# Reshaping a minibinder against ferredoxin:thioredoxin reductase

A leucine on a target loop, met by both helices of the binder, is the landmark of this site on ferredoxin:thioredoxin reductase from the Parcubacteria group. The site also takes in a helix bearing a phenylalanine and a proline-rich loop.

Target sequence: MINISKNAVEDLFSSLSSFNSCRGYFLNPDTAFTKSLIESLLINDDRYGYQACPCRLASGERSLDLDIICPCDYRDSDVAEFGACYCGLYVSRQLAQTGEPIKPIPERRPTKQDRLKSSNKKEIAMSEESNSIKYPIWRCEVCGYLCARDEAPDTCPICGVSRDRFAKVNIVTVAAK

Starting 63-residue minibinder: DEESSLSRAERRARLERFLERFEERRREKGMPRKQARAFAQLEKAFDEGDDEELERMMREFMA

Predicted structure:
Amino acid sequence: MINISKNAVEDLFSSLSSFNSCRGYFLNPDTAFTKSLIESLLINDDRYGYQACPCRLASGERSLDLDIICPCDYRDSDVAEFGACYCGLYVSRQLAQTGEPIKPIPERRPTKQDRLKSSNKKEIAMSEESNSIKYPIWRCEVCGYLCARDEAPDTCPICGVSRDRFAKVNIVTVAAK
Amino acid sequence: DEESSLSRAERRARLERFLERFEERRREKGMPRKQARAFAQLEKAFDEGDDEELERMMREFMA
């Protein structure tokens, strides 16, 4: 029995609209569609404890679903390539202005099997450290914000996602020659 | 409760196999916007044991 109030939907819609507008992210201008997706995010939040993408079935374990907690890890690539994220909640500036229909967007998320393999392969990607930067480097997996800090920030200053959406990256300094 | 309806675990396994096929199709053909809102209702049909509605929804998802 999951009932989401209209006030909760309106509040999240307003909050997302104002937060994203000056950061280069825009909500789908079909307001009824957008609010239906926002309601689904709130249903998922009530069901799972996090706003899992409405277009994907959550596993129910936050640590396995980090990549699909809205905004998902695939949003920026999908918006750049197709003009909208997989569920259609976020759109490019151009689509927000024109209101053109969104074409079907292919699933960019790796398969479950590939995600298990990728967890092992994250250690393969340039695990050696360079001494040119004296702090660990953190990358926001949602928007790509990089920072050199002892720890990742509590929230991403660009897209607002929590610290657990950051991953430490290893940078290899290559001589320009 | 056995022959007329599967155990909850078997029903869940069927749903998960469906989702694997669905995701493969979405990689090739993309996610239609019309279907974007249906997953919360799919979980509801599963939780309520409404197998007819669940099968109907799975057929719609594959269309």

Every structure and outcome here reflects how a prediction model sees the interface, and none is a laboratory measurement. Each candidate makes one mutation in the running best, initially the starting design, and is compared with it.

## G30->Y

What happens when a glycine in the binder's loop becomes tyrosine?

Result: Computed binding goes down. G30 only grazes target P104, I105 and P106, and the variant cannot be placed reliably. The loop may need glycine's small size or backbone freedom.

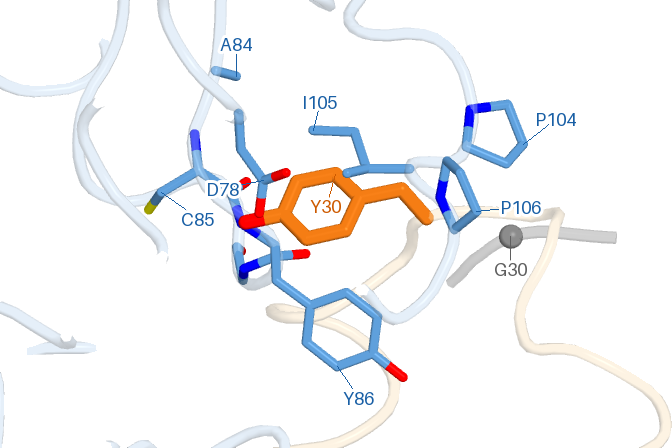
G30->Y laid onto the earlier pose near target Y86 and P104 to P106, with the old side chain gray, the new one orange and target residues blue. Throughout, dashed lines are the polar contacts of just the one model drawn; the discussion ignores those that don't recur across predictions.

## D47->E

Does a longer acidic side chain in the second helix matter?

Result: The mutation is predicted to be tolerated, without gain. Glutamate keeps the salt bridge to target R47 and adds some packing against it, so either length seems to deliver the charge.

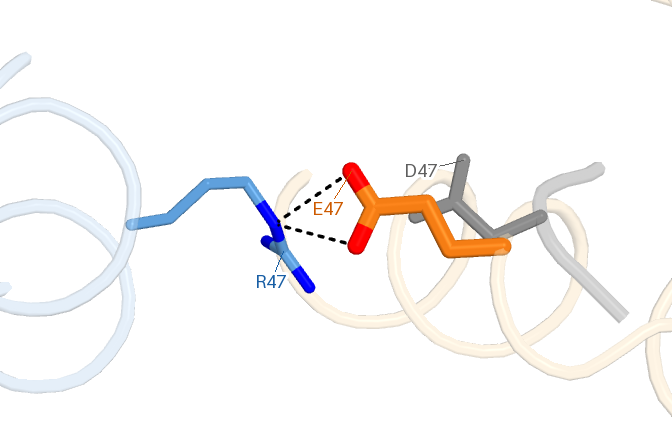
D47->E beside target R47.

## L19->Y

How does an aromatic ring fare in place of this first-helix leucine?

Result: Computed binding stays about level. Both side chains rest against target L57, and the larger ring finds no new partner.

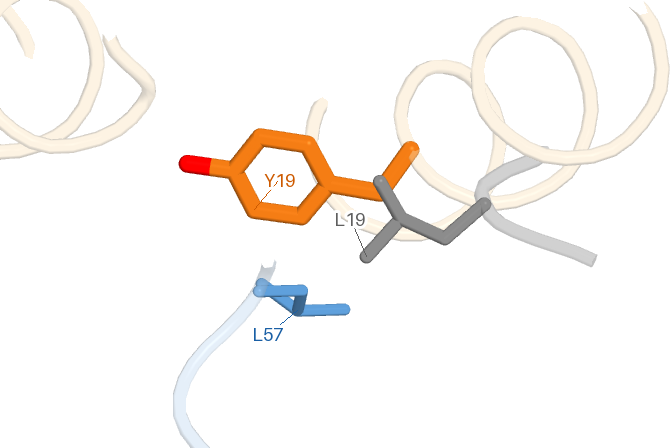
L19->Y beside target L57.

## M31->Y

What if the loop's flexible methionine becomes tyrosine?

Result: Predicted binding hardly moves. Tyrosine still lies against target C55 and Y86. The backbone hydrogen bond to target I105 disappears while binder K44 gains contact with target I2, changes that may offset each other.

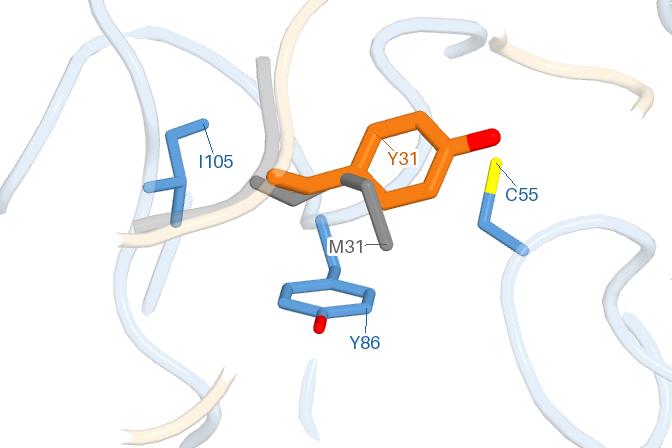
M31->Y with target C55, Y86 and I105.

## R27->Q

What does a shorter, neutral side chain do at this first-helix position?

Result: It is predicted to be damaging. R27 lies along target E107 and T111 and hydrogen-bonds to the backbone of target R109. Glutamine yields no dependable binding arrangement, suggesting that arginine's reach or charge helps anchor the binder.

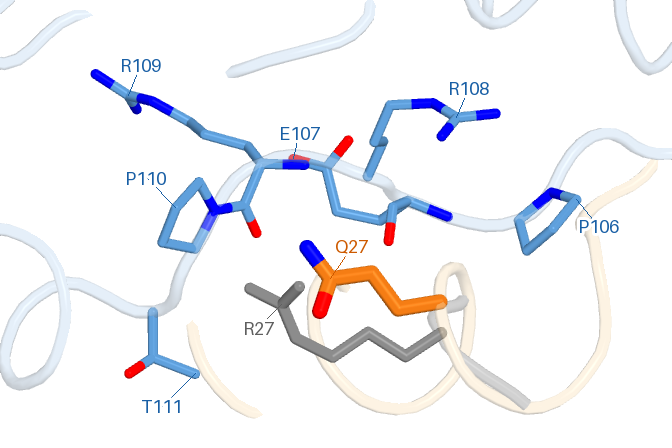
R27->Q laid onto the earlier pose, with target E107, R109 and T111.

## K29->F

How does the binder's loop respond to phenylalanine in place of lysine?

Result: Computed binding is essentially unchanged. Either residue merely brushes target P104. New contacts from binder R33 to target K103 and binder Q41 to target S40 bring no net benefit.

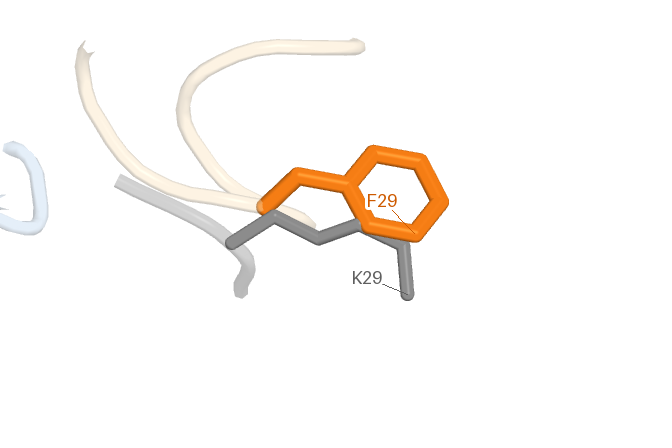
K29->F, with no target residue close enough to draw.

## R12->F

And phenylalanine in place of an arginine early in the first helix?

Result: The swap is predicted to be neutral. R12 only skims target L57, and the ring makes no lasting target contact. Binder R27 loses its packing with target T111 at no evident cost.

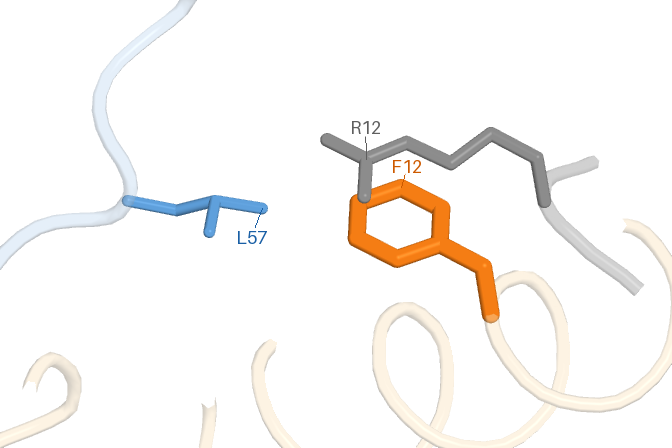
R12->F near target L57.

## R27->W

What happens with bulky tryptophan at position 27 of the first helix?

Result: Computed binding goes down sharply, and the binder's placement becomes uncertain. As glutamine also falls short, neither polarity nor bulk alone seems to replace arginine's fit along target E107, R109 and T111.

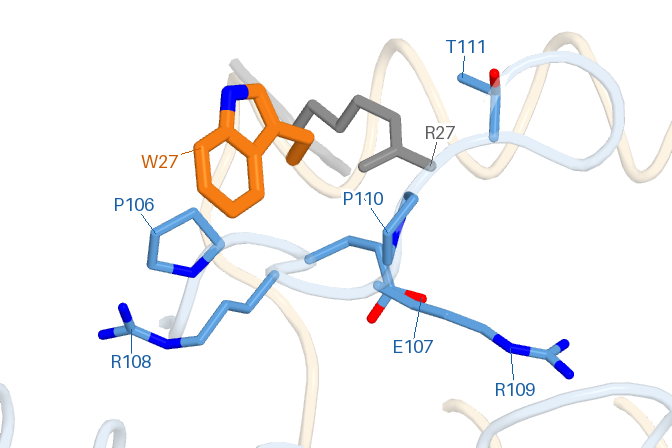
R27->W laid onto the earlier pose, with target P106 to T111.

## G30->M

How does an unbranched, flexible side chain fare in place of the loop glycine?

Result: Methionine is predicted to be damaging. Glycine's light touch on target P104 to P106 gives way to an unreliable pose, so the trouble here is probably not specific to aromatic rings.

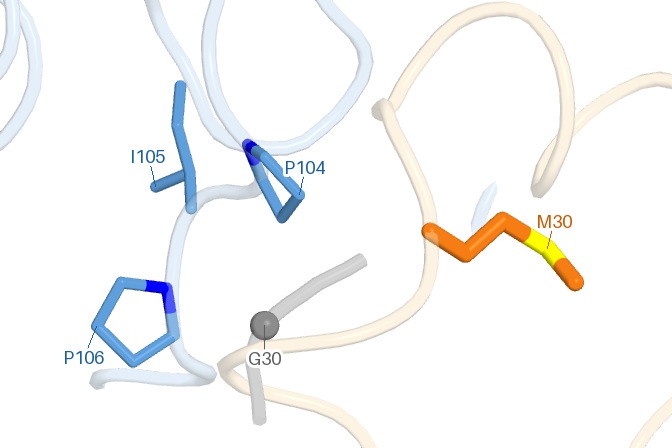
G30->M laid onto the earlier pose, with target P104, I105 and P106.

## G30->R

What about a positive charge at the same loop position?

Result: Computed binding goes down steeply, again without a trustworthy pose. Aromatic, aliphatic and charged replacements all do worse than glycine, which points to limited room or a special backbone shape.

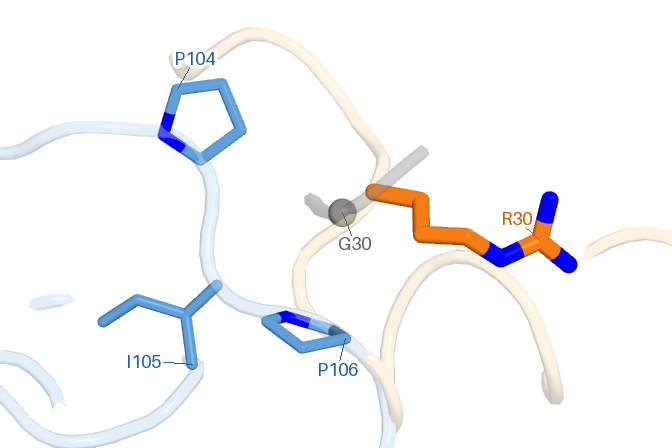
G30->R laid onto the earlier pose, with target P104, I105 and P106.

## R37->Q

What follows from removing this positive charge in the second helix?

Result: The mutation is predicted to be tolerated, and the starting design remains the running best. In this pose arginine only grazes target S36 and L37, and glutamine touches target P54 just as lightly, so there appears to be little to lose.

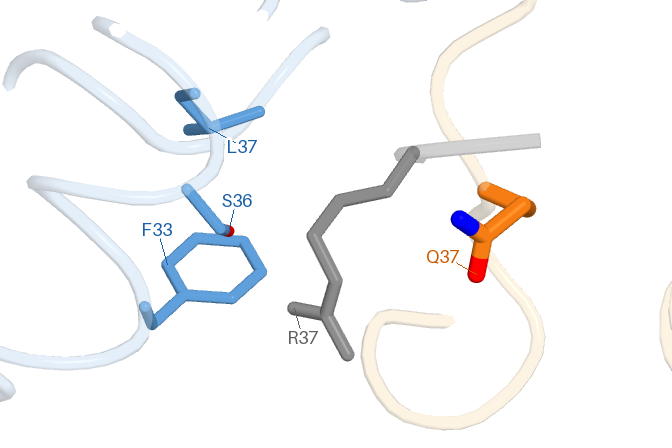
R37->Q with target F33, S36 and L37.

## F39->Y

What does adding a hydroxyl to this second-helix ring do?

Result: Computed binding goes up, and Y39 is carried forward. F39 sits against target C55, R56 and L57. Tyrosine keeps the packing with R56 and L57 and forms a hydrogen bond with target P54. That bond joins the two backbones, so any benefit from the hydroxyl may be indirect, through how the residue settles against the loop. The gain comes even though binder R27 now approaches the like charge of target R115.

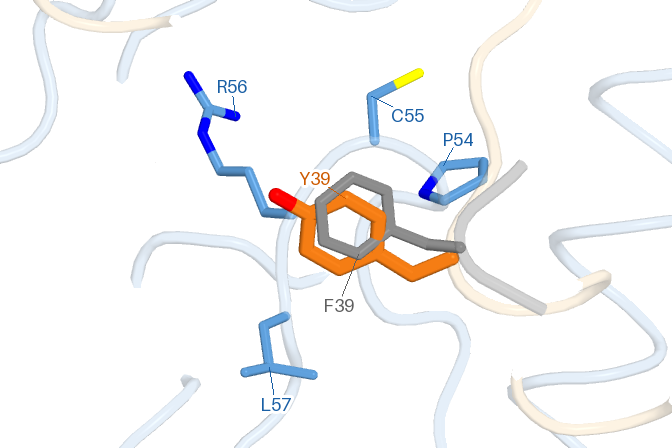
F39->Y with target P54, C55, R56 and L57.

## K44->R

Does it matter which basic residue occupies this second-helix position?

Result: Arginine is predicted to be strongly advantageous, and R44 joins Y39 in the running best. Its own contacts do not explain the gain: lysine skims target I2, I43 and R47, and arginine skims target M1, I2 and R47.

Elsewhere, binder R26 gains a backbone hydrogen bond to target Y86, while binder R27 gains one with target E107 and no longer sits near target R115. Packing is lost between binder M31 and target Y86, and between binder A40 and target S40. The new bonds and reduced charge repulsion may outweigh those losses.

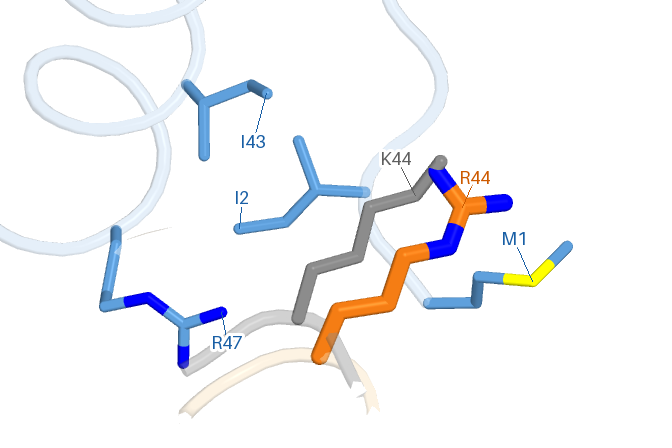
K44->R with target M1, I2, I43 and R47.

## R33->Q

What happens when this arginine in the binder's loop becomes glutamine?

Result: Computed binding goes down. Glutamine still leans on target F33 but cannot form arginine's salt bridge with target D30. The missing charge pair is the likely cause, and renewed contact between binder M31 and target Y86 does not make up for it.

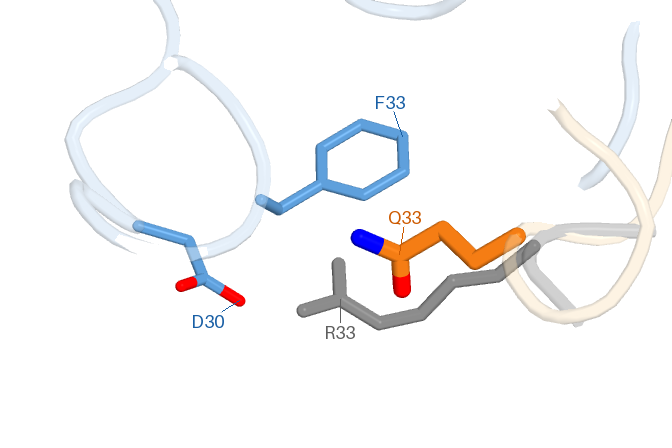
R33->Q with target D30 and F33.

## R26->A

What is the effect of trimming this first-helix arginine to alanine?

Result: The mutation is predicted to be severely damaging. The backbone hydrogen bond to target Y86 goes, leaving alanine without a stable partner. Binder R27 also loses its backbone bond with target E107, and binder M31 leaves target C55. Like charges draw together, binder R12 with target R47 and binder E23 with target E107. The long side chain may therefore support the alignment of a wider area.

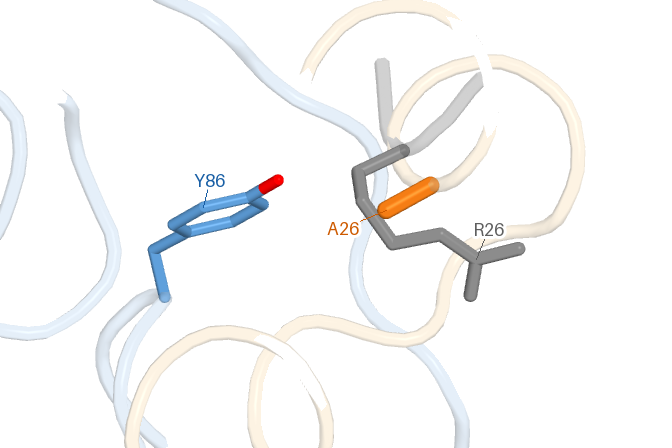
R26->A beside target Y86.

## R37->M

How does hydrophobic methionine fare at position 37 of the second helix?

Result: Computed binding goes down a long way. In the current running best, R37 rests on target S36, forms a salt bridge with target E39 and hydrogen-bonds to target S40. Methionine offers only packing, against target F33, S36 and L37, and the backbone bonds that binder R26 and R27 had gained disappear. Glutamine was tolerated when R37 was scarcely engaged, so a position's value may depend on the surrounding design, although the two replacements also differ chemically.

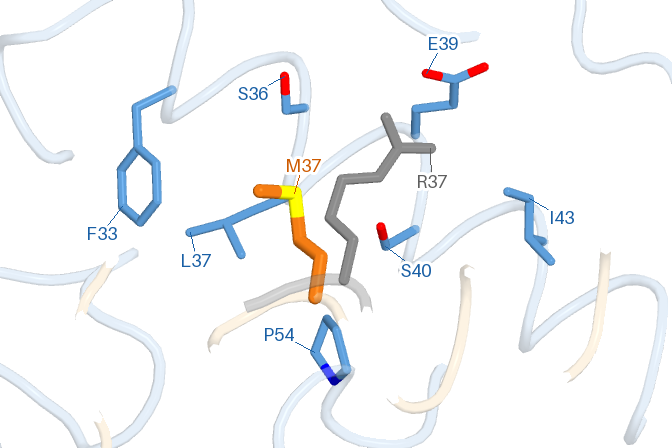
R37->M with target F33, S36, L37, E39 and S40.

## P32->S

What if serine replaces the proline in the binder's loop?

Result: A large drop in binding is predicted, although both residues only brush target P104. Nearby, binder R26 loses its bond to target Y86, binder R37 leaves target S36, and binder M31 trades target C55 for Y86 and I105. Proline restricts backbone motion and may hold the loop in a shape that positions its neighbours.

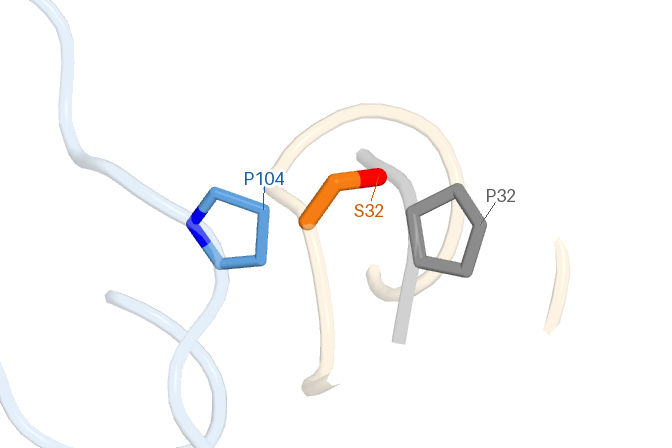
P32->S near target P104.

## E43->M

What comes of exchanging this second-helix glutamate for methionine?

Result: The exchange is predicted to be highly damaging. Methionine keeps glutamate's contact with target R47 and adds target L57, but binder R26 loses its bond to target Y86 and binder R37 its salt bridge with target E39. An acid may suit the positive R47 better, and the extra packing seems to come at the expense of polar contacts elsewhere.

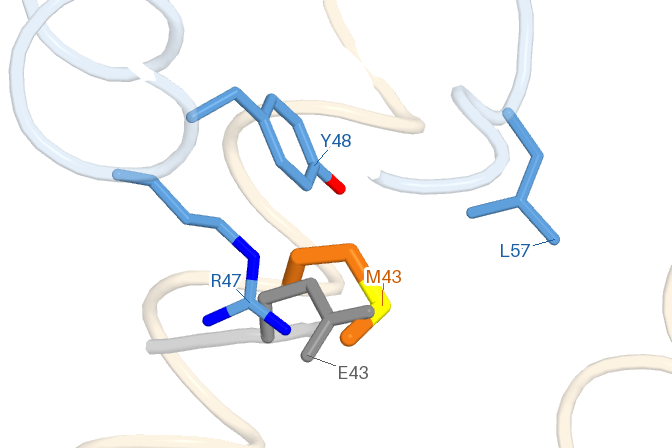
E43->M with target R47, Y48 and L57.

## Y39->W

How does a larger ring system do at position 39 of the second helix?

Result: Computed binding goes down sharply. Like tyrosine in the running best, tryptophan lies against target C55, R56 and L57, but the binder shifts. The bond from binder R26 to target Y86 and the salt bridge from binder R37 to target E39 are lost. This patch appears to be sized for a single ring.

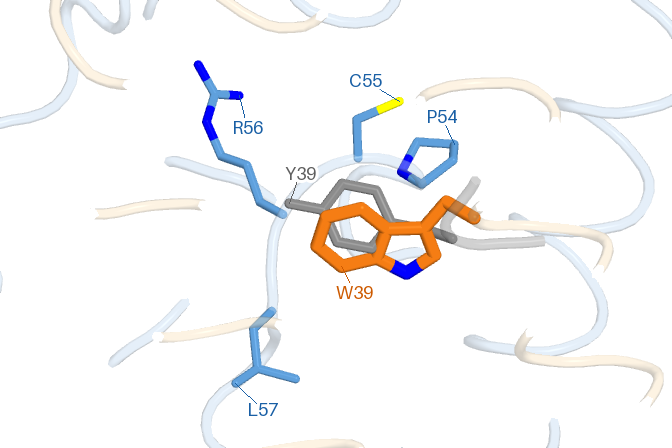
Y39->W with target P54 to L57, the old binder laid onto the new pose.

## The design carried forward

The overall best combines F39->Y and K44->R. Its computed binding is far above that of the starting design, and its interface is predicted with confidence.

Final sequence: DEESSLSRAERRARLERFLERFEERRREKGMPRKQARAYAQLERAFDEGDDEELERMMREFMA

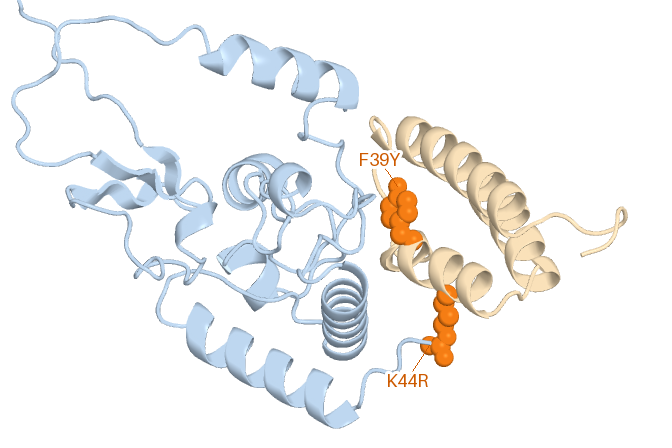
The whole final complex, with the target pale blue, the binder pale orange and the changed side chains, Y39 and R44, as orange spheres.

## What does this target want from a binder?

The predictions favor a single aromatic ring at binder position 39 against target C55, R56 and L57, with tyrosine ahead of phenylalanine. Other packing positions look more permissive: in the starting design, tyrosine can stand in for binder L19 or M31.

Around this patch, they favor binder arginines: R26 by target Y86, R27 along target E107 to T111, R33 paired with target D30 and, once engaged, R37 paired with target E39. At binder position 44, arginine is preferred to lysine, apparently through indirect effects. Facing target R47, they favor glutamate at binder position 43 and accept either acid at 47.

They also favor keeping G30 and P32 in the binder's loop, however lightly these touch the target. The changes to avoid, by these predictions, are large side chains at position 30, tryptophan at 27 or 39, and trading engaged charged residues for neutral ones, even when the trade adds hydrophobic contact.